# Mutating a nanobody against a DUF2750 protein

The target was a DUF2750 domain-containing protein from Alteromonadaceae, and the binder was a nanobody of 117 residues. Every structure and binding verdict here came from computation rather than experiment.

Target sequence: MSQVEIIENEFCLQVAANQKLWTIQDEKGIPAPENSEKIRSMPFWSSHELAQAYISNASGYQAFQPLEIDWAVFAEKWAQGIHHDGLCVGLNWLAEQETNVDIEVAELVEKIKAAIKAKDAS

Starting nanobody: EVQLVESGGGLVQPGGSLRLSCAASGGTSILDWWGWFRQAPGKEREFVAAILTIDGSTAYADSVKGRFTISADNSKNTAYLQMNSLKPEDTAVYYCAKLYLNEPGDWGQGTLVTVSS

Here is the predicted structure of the unmutated complex.
């Protein structure tokens, strides 16, 4: 299993379990820096602690605060907006990591739905 | 480009109330948000309150929590700031902004609020 697949699976399992995910915001809003493919990516974390660790350790992010989002609201509203604006989604970014994992929002939503179904069937 | 017009500022005594309005002529993303900011003479502009367009989530500066309430009417493309229990230290020019991601936001011209006995 590739590192990308591991990060995606862990993210999706945590969101399916908690029914929540986190982004970050400051007085200018939610960041969406360009990734290596020149596509803006809005970062999300599968726990408050992971979001807090990023803003504590990443250069230039100390003024941000975690923003908690219910999974249902993400799937119904945020995903639509992210897709409409041509953004992709960053998953559990780490401050010291040279390459972070990004994913298409429609693909992420389908993976989390599948993780929820798997959890409910057990 | 979005044009923003604030209104509702004025002179009020301590303990009084004012309601500020901000009407926008545009804004196309459900990922944007409304912000109210203020700047007193000789001070830096400071955050007051925010409301997200997408779900109505709010945030407030500690100095105004419990006294100020931000709201929005998305059908009228308008945000409001209800200011209660006003204090002299609330005296400032109040700016509304419509902000999107990390991009430069759209800002109004400001409306003066003076709290004085």
């Amino acid at each position: 299993m590739s590192q990308v697949e591991i990060i995606e699976n862990e993210f999706c399992l945590q969101v399916a379990a908690n029914q929540k995910l986190w982004t970050i915001q400051d007085e200018k809003g939610i960041p969406a820096p360009e990734n290596s493919e020149k596509i803006r990516s809005m970062p999300f974390w599968s726990s408050h602690e992971l979001a807090q660790a990023y803003i504590s350790n990443a250069s230039g992010y100390q003024a941000f605060q975690p923003l908690e989002i219910d999974w249902a609201v993400f799937a119904e509203k945020w995903a639509q907006g992210i897709h409409h604006d041509g953004l992709c989604v960053g998953l559990n970014w780490l401050a010291e990591q040279e390459t972070n994992v990004d994913i298409e929002v429609a693909e992420l939503v389908e993976k989390i739905k599948a993780a929820i179904k798997a959890k409910d069937a057990s | 480009e979005v044009q923003l017009v604030e209104s509702g500022g004025g002179l009020v005594q301590p303990g009084g109330s004012l309601r500020l309005s901000c009407a926008a002529s545009g804004g196309t993303s459900i990922l944007d948000w409304w912000g109210w900011f203020r700047q007193a003479p000789g001070k830096e502009r400071e955050f007051v309150a925010a409301i997200l367009t997408i779900d109505g989530s709010t945030a407030y500066a500690d100095s105004v929590k419990g006294r100020f309430t931000i709201s929005a009417d998305n059908s009228k493309n308008t945000a409001y700031l209800q200011m209660n229990s006003l204090k002299p230290e609330d005296t400032a020019v109040y700016y509304c902004a419509k902000l999107y991601l990390n991009e430069p936001g759209d800002w109004g011209q400001g409306t003066l609020v003076t709290v004085s006995s």

Residues are numbered sequentially along each chain, not by an antibody scheme. Both chains began with an isoleucine at position 30.

The starting design sat across a helical stretch of the target and its neighbouring loops and strands. In CDR1, S29 hydrogen-bonded to target D85, I30 rested on target G81, and L31 lay against target W78, G81 and I82, while W33 covered the target loop from E27 to G29. In CDR2, L52 touched target W78, and I54 met target K77 and W78.

CDR3 supplied the rest. Its L99 leaned on target K28, Y100 lay against target D85 and hydrogen-bonded to it, L101 nestled among target A32, R40 and L87, and E103 formed a salt bridge with target R40. Each step was compared with the best design so far, called the reference.

1. With L31F/P104D, the binder's predicted engagement with the target was enhanced, and this variant became the reference. F31 kept the leucine's contacts with target W78, G81 and I82 and also reached M42 and L87. Binder P104 had lacked a steady partner, whereas D104 formed a salt bridge with target K28. Fuller coverage of a hydrophobic patch and a new charge pair could each have helped, but the mutations arrived together.

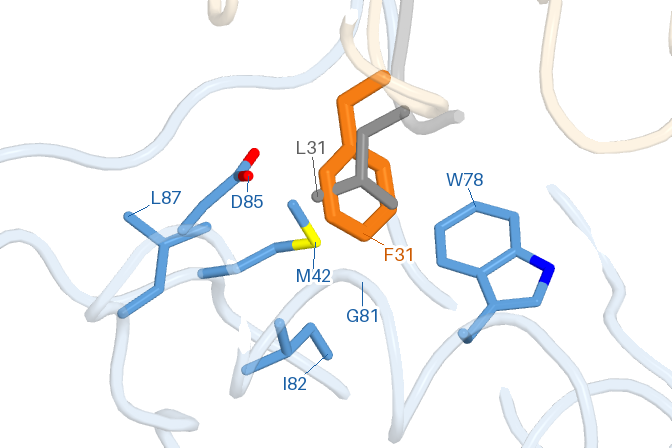
L31F beside target M42, W78, G81, I82, D85 and L87, with the old side chain in gray, the new one in orange and target residues in blue. Dashes in these pictures mark polar contacts in a single prediction; the discussion ignores those that don't recur across predictions.

2. Given E103D, the binder was expected to bind better, and the mutation was carried forward. Aspartate, one carbon shorter, held the salt bridge to target R40 but no longer lay against that residue. Binder F47 also lost contact with target E27. These changes did not explain the gain.

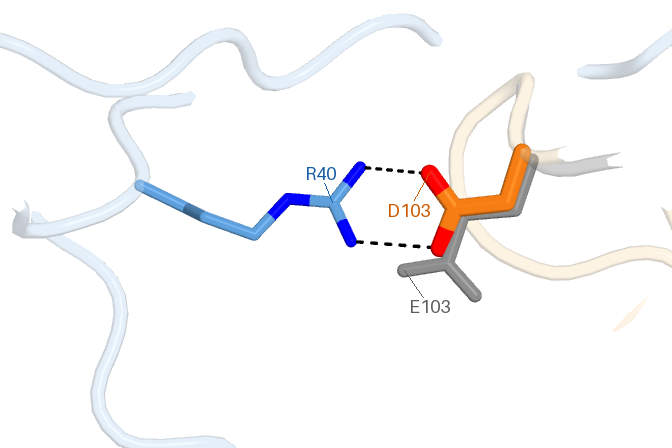
E103D beside target R40.

3. All told, the F31L/Y100D variant was predicted to bind far more weakly, so the reference stood. Binder F31 had covered the hydrophobic patch and Y100 had bonded to target D85, but the variant could not be placed reliably. Shrinking one side chain while putting a negative charge near the target's aspartate plausibly hurt in both places.

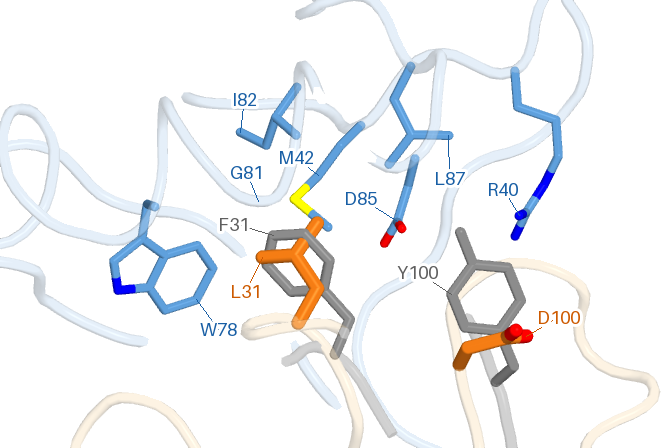
F31L/Y100D with target R40, M42, W78, G81, I82, D85 and L87.

4. For I54V, the computed verdict was beneficial, and the valine joined the reference. V54 retained the backbone hydrogen bond to target K77 and the contact with W78. It also settled against target K77, as did binder I30. Removing one methyl group may have let the binder sit more snugly on the helix.

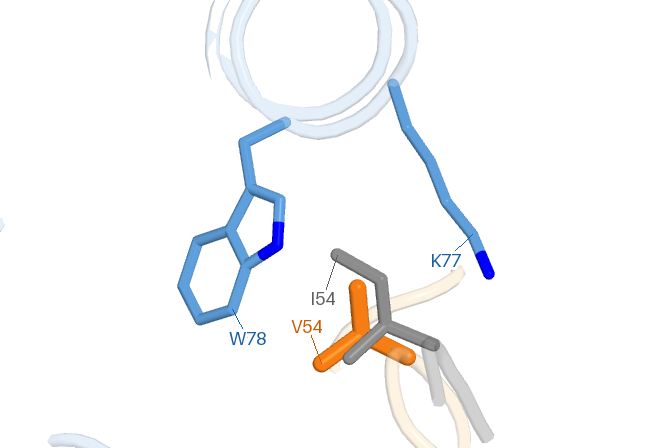
I54V beside target K77 and W78.

5. When the binder took on F31Q/L101G, its modelled engagement was severely impaired, and the pair was dropped. F31 and L101 had both touched target L87, with L101 also reaching A32 and R40. No dependable pose emerged for the variant. A polar glutamine and a glycine probably removed too much hydrophobic surface, though their shares of the loss could not be separated.

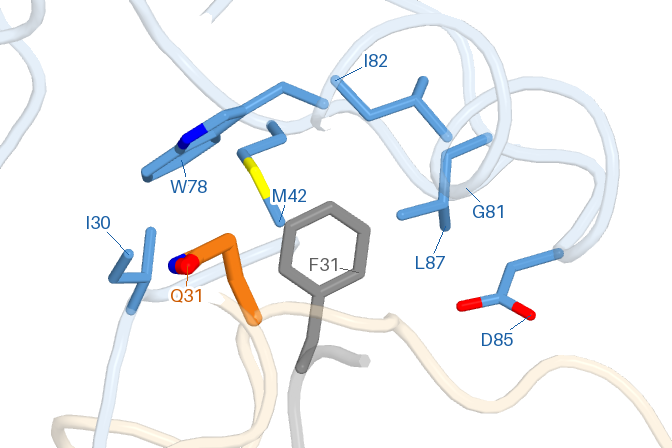
F31Q with target I30, M42, W78, G81, I82, D85 and L87.

6. Given W33K, the binder was predicted to bind far better, making this the new reference. The tryptophan had lain across target E27, K28 and G29, with a hydrogen bond to the E27 backbone. Lysine kept the G29 contact and hydrogen-bonded to target Q25 and the backbone of D26. A flexible, positively charged donor may have suited this polar, acidic stretch better than a bulky ring, although no salt bridge appeared.

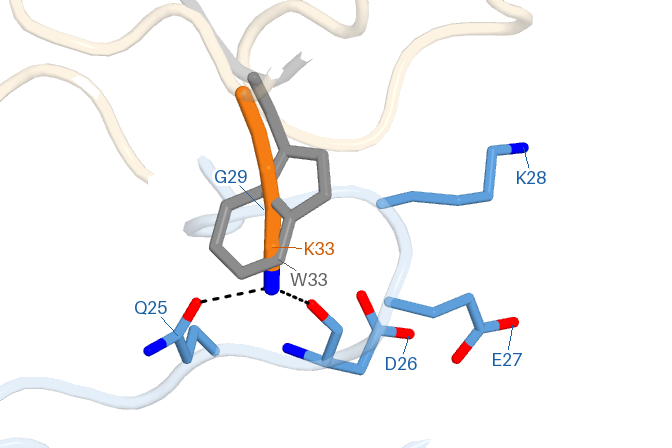
W33K beside target Q25, D26, E27, K28 and G29.

7. Overall, the I30S variant was expected to bind about as well as the reference, and it was not kept. Serine gave up target K77, stayed on G81, and hydrogen-bonded to H84 and, through its own backbone, D85. Among other shifts, binder F31 gained a backbone hydrogen bond to target D85 while binder S29 lost its bond there. Gains and losses apparently cancelled.

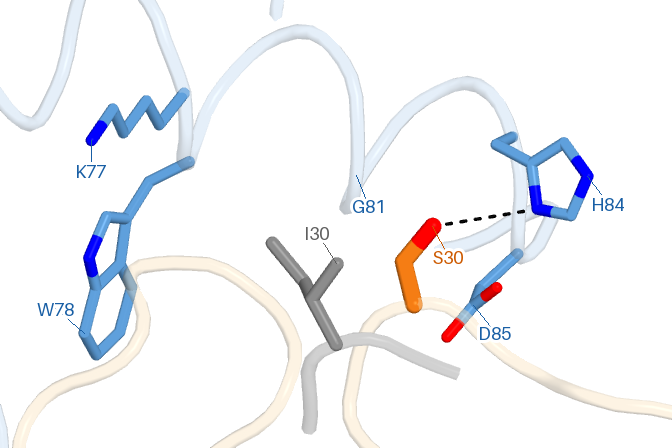
Binder I30S with target K77, W78, G81, H84 and D85.

8. The computed verdict on S29H/I30S was strongly detrimental, leaving the reference unchanged. The binder adopted a different pose, in which these positions left target K77, G81 and D85. H29 instead bonded to target D26 and lay along the loop from K28 to P31, while S30 made a backbone-to-backbone hydrogen bond with target I30. Since I30S alone had been neutral, the histidine was the likely cause, by itself or together with the serine.

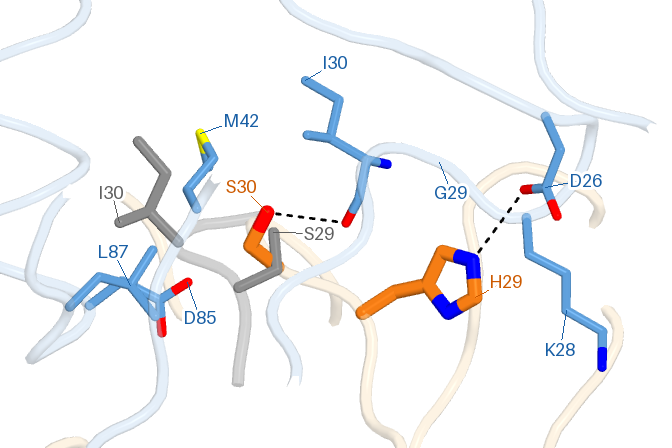
S29H/I30S, with the old binder laid onto the new pose, beside target D26, K28, G29, I30, M42, D85 and L87.

9. With G56D, predicted engagement was roughly preserved, and the reference kept its glycine. Neither residue at this CDR2 position made lasting contact with the target, so the added charge presumably had little to act on.

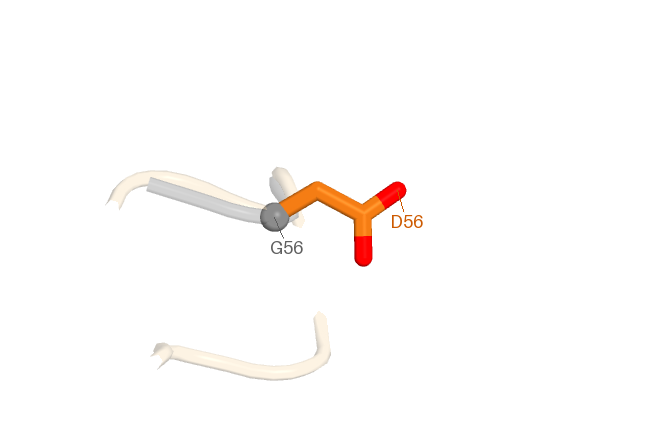
G56D, with no target residue near enough to be drawn.

10. Given Y100F, the binder was expected to bind much as before, and tyrosine stayed. Removing the hydroxyl eliminated the hydrogen bond to target D85, but the ring still rested on that residue. The bond therefore seemed to add little, perhaps because water can satisfy an aspartate about as well.

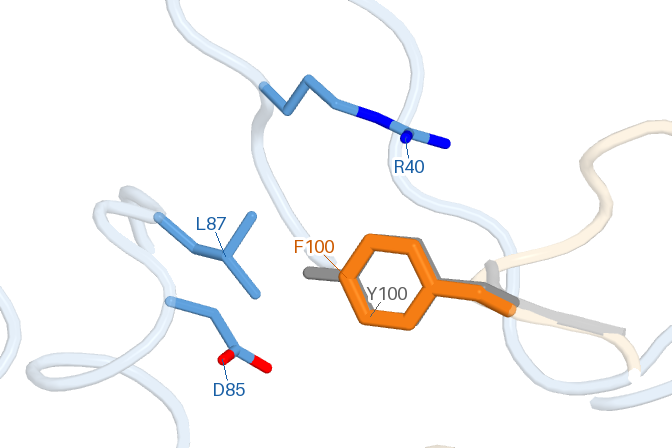
Y100F beside target R40, D85 and L87.

11. All told, the I30S/L99S variant showed no real change in modelled binding and was set aside. S30 traded contact with target K77 for hydrogen bonds to D85, and S99 touched target K28 as the leucine had. Among other adjustments, binder S29 and V54 lost their hydrogen bonds, while binder D55 gained one to target W78. In this combination, neither mutated position seemed to need a hydrophobic side chain.

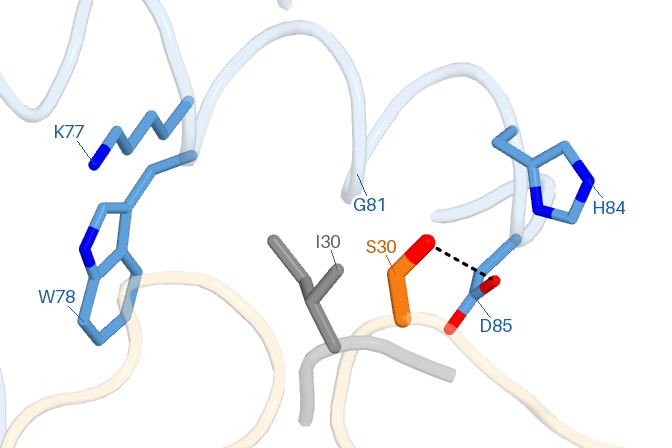
Binder I30S beside target K77, W78, G81, H84 and D85.

12. For D104E, the computed verdict was inconsequential, so aspartate remained. D104 had formed a salt bridge with target K28, which the longer glutamate only grazed, and binder L101 picked up a contact with target I30. Either that contact compensated or the salt bridge was worth little.

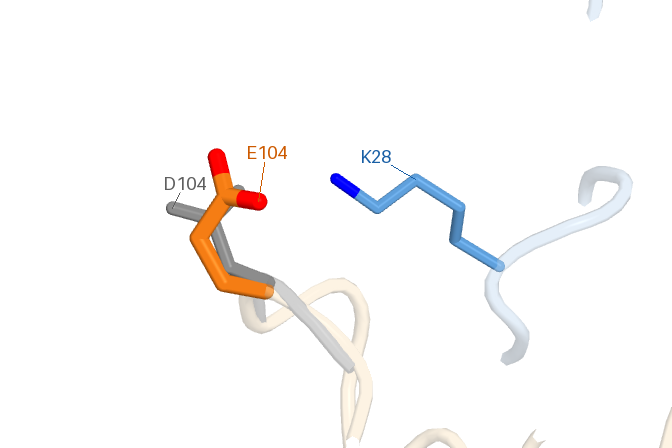
D104E beside target K28.

13. When the binder took on I30R/K33T, its predicted engagement was impaired, and neither mutation was kept. R30 left target K77, lay against G81 and H84, and made a backbone hydrogen bond to D85. T33 still touched target G29 but lacked the lysine's bonds to Q25 and D26, probably because it was too short. That loss was a plausible cause, but the arginine could also have contributed, and binder V54 lost its bond to target K77 as well.

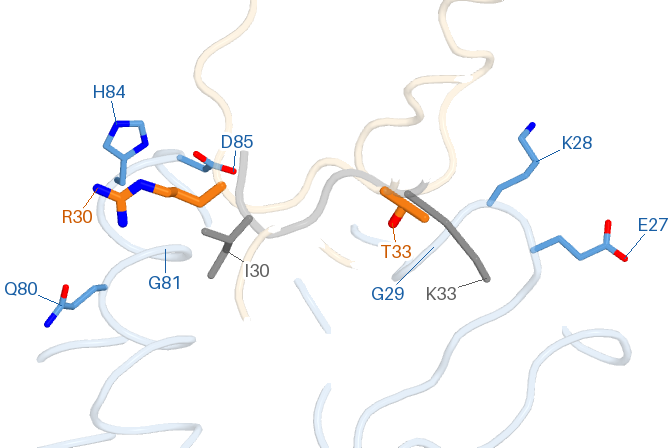
I30R/K33T with target E27, K28, G29, Q80, G81, H84 and D85.

14. Given L101F, the binder was expected to bind worse, and the reference retained leucine. The ring kept contact with target A32, R40 and L87 and added M42 and D85. However, the backbone hydrogen bond to R40 disappeared, as did the bond from binder N102 to the backbone of target G29. The extra bulk may have nudged CDR3 out of its preferred bonding geometry.

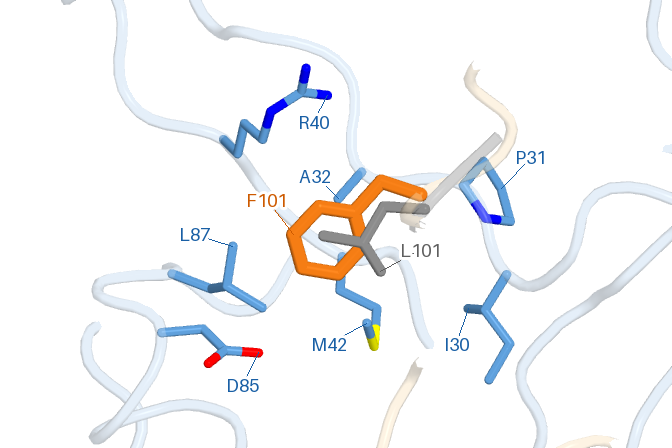
L101F among target I30, P31, A32, R40, M42, D85 and L87.

15. On balance, the S57L/N102Q variant was predicted to bind about the same, and the reference held. Binder position 57 only brushed target Q25, and also L67 once it was a leucine. Q102 preserved the asparagine's hydrogen bonds to target D26, K28 and G29 and its contacts with P31 and F64. It made further bonds to K28, but the longer amide seemed to do essentially the same job.

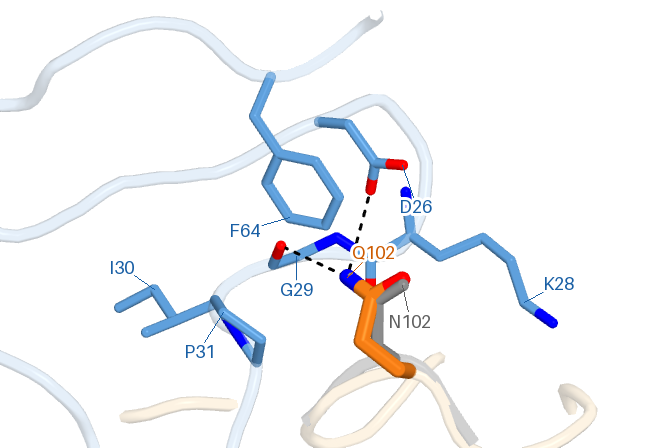
N102Q with target D26, K28, G29, I30, P31 and F64.

16. The computed verdict on L99Y/D103E was beneficial, and both mutations entered the reference. Y99 leaned on target K28 as leucine had, while the restored E103 kept the salt bridge to target R40 and lay against it again. An aromatic face can suit a lysine side chain, and glutamate had been the poorer choice in step 2, which hinted at a role for tyrosine. Neither mutation was tested alone in this background, however.

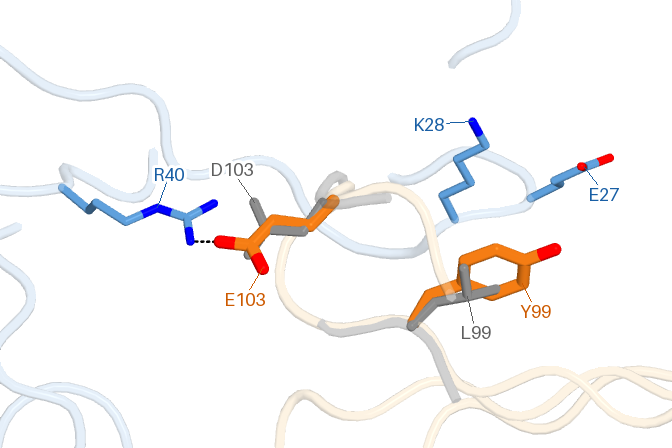
L99Y/D103E beside target E27, K28 and R40.

17. With F31W, modelled engagement was essentially preserved, and phenylalanine stayed. Tryptophan still covered target M42, W78, G81 and I82, exchanged L87 for target I30 and D85, and hydrogen-bonded to the G81 backbone. Meanwhile, binder I30 lost target K77 and binder L52 lost target I30. The patch apparently accepted a larger ring without rewarding it.

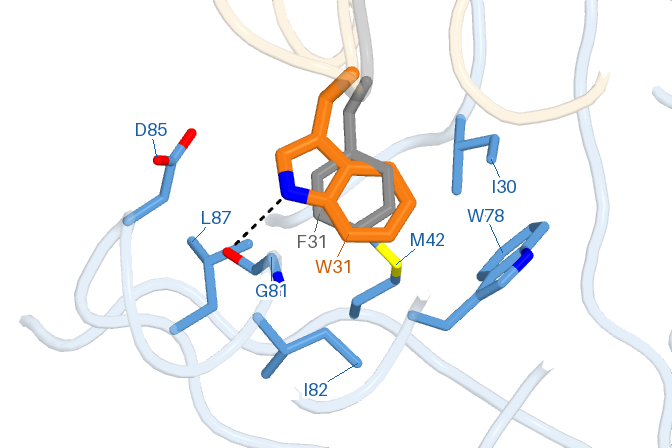
F31W among target I30, M42, W78, G81, I82, D85 and L87.

18. Given F31E, the binder was predicted to bind far worse, and the mutation was discarded. Phenylalanine had sat among target M42, W78, G81, I82 and L87, whereas the variant yielded no trustworthy pose. Burying a carboxylate in that greasy patch, near target D85, would probably have been costly. As a single mutation, it tied the loss directly to position 31.

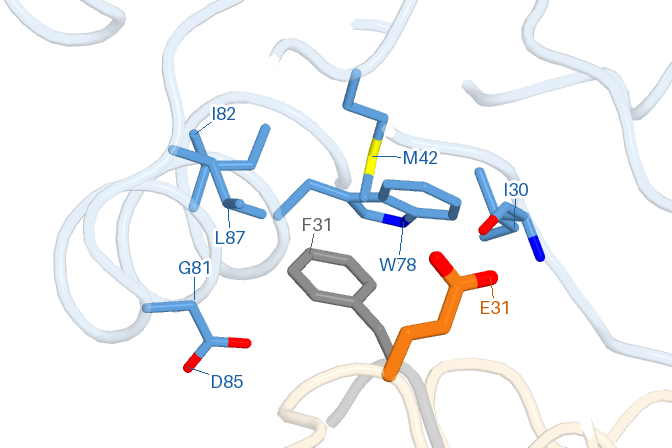
F31E, with the variant laid onto the earlier design's pose, beside target I30, M42, W78, G81, I82, D85 and L87.

The best design overall came from step 16. It carried L31F/W33K/I54V/L99Y/P104D, with position 103 back at its original glutamate. Its interface was modelled with confidence, and it was predicted to bind far better than the starting nanobody.

Final nanobody: EVQLVESGGGLVQPGGSLRLSCAASGGTSIFDKWGWFRQAPGKEREFVAAILTVDGSTAYADSVKGRFTISADNSKNTAYLQMNSLKPEDTAVYYCAKYYLNEDGDWGQGTLVTVSS

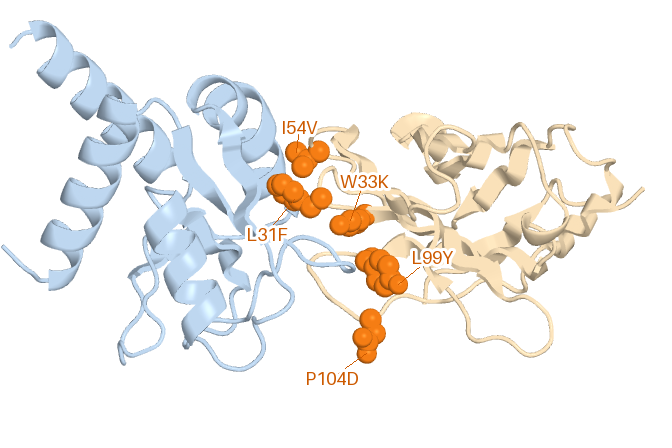
The whole final complex, with the target in pale blue, the binder in pale orange and side chains that differ from the start as orange spheres.

For this target, the predictions favored an aromatic residue at binder position 31, set into the hydrophobic patch around target M42, W78 and I82. Phenylalanine and tryptophan served about equally. They also favored lysine at position 33, reaching target Q25 and the D26 backbone, and valine over isoleucine at position 54, against target K77 and W78.

In CDR3, the favored arrangement had leucine at 101 between target A32, R40 and L87, a ring at 100 on target D85, and either amide at 102 along the target loop. An acid at 103 paired with target R40, though its best length remained unsettled. Tyrosine at 99 and aspartate at 104 both met target K28, but each arrived with another mutation and could not be credited alone. Binder positions 30, 56 and 57 tolerated some change without benefit.

The predictions argued against glutamate at 31 and phenylalanine at 101, and against the pairs F31L/Y100D, F31Q/L101G, S29H/I30S and I30R/K33T. Extra contacts alone were a poor guide. The favored binder kept its hydrophobic side chains on the target's hydrophobic patch and offered well-placed hydrogen bonds to the polar loop beside it.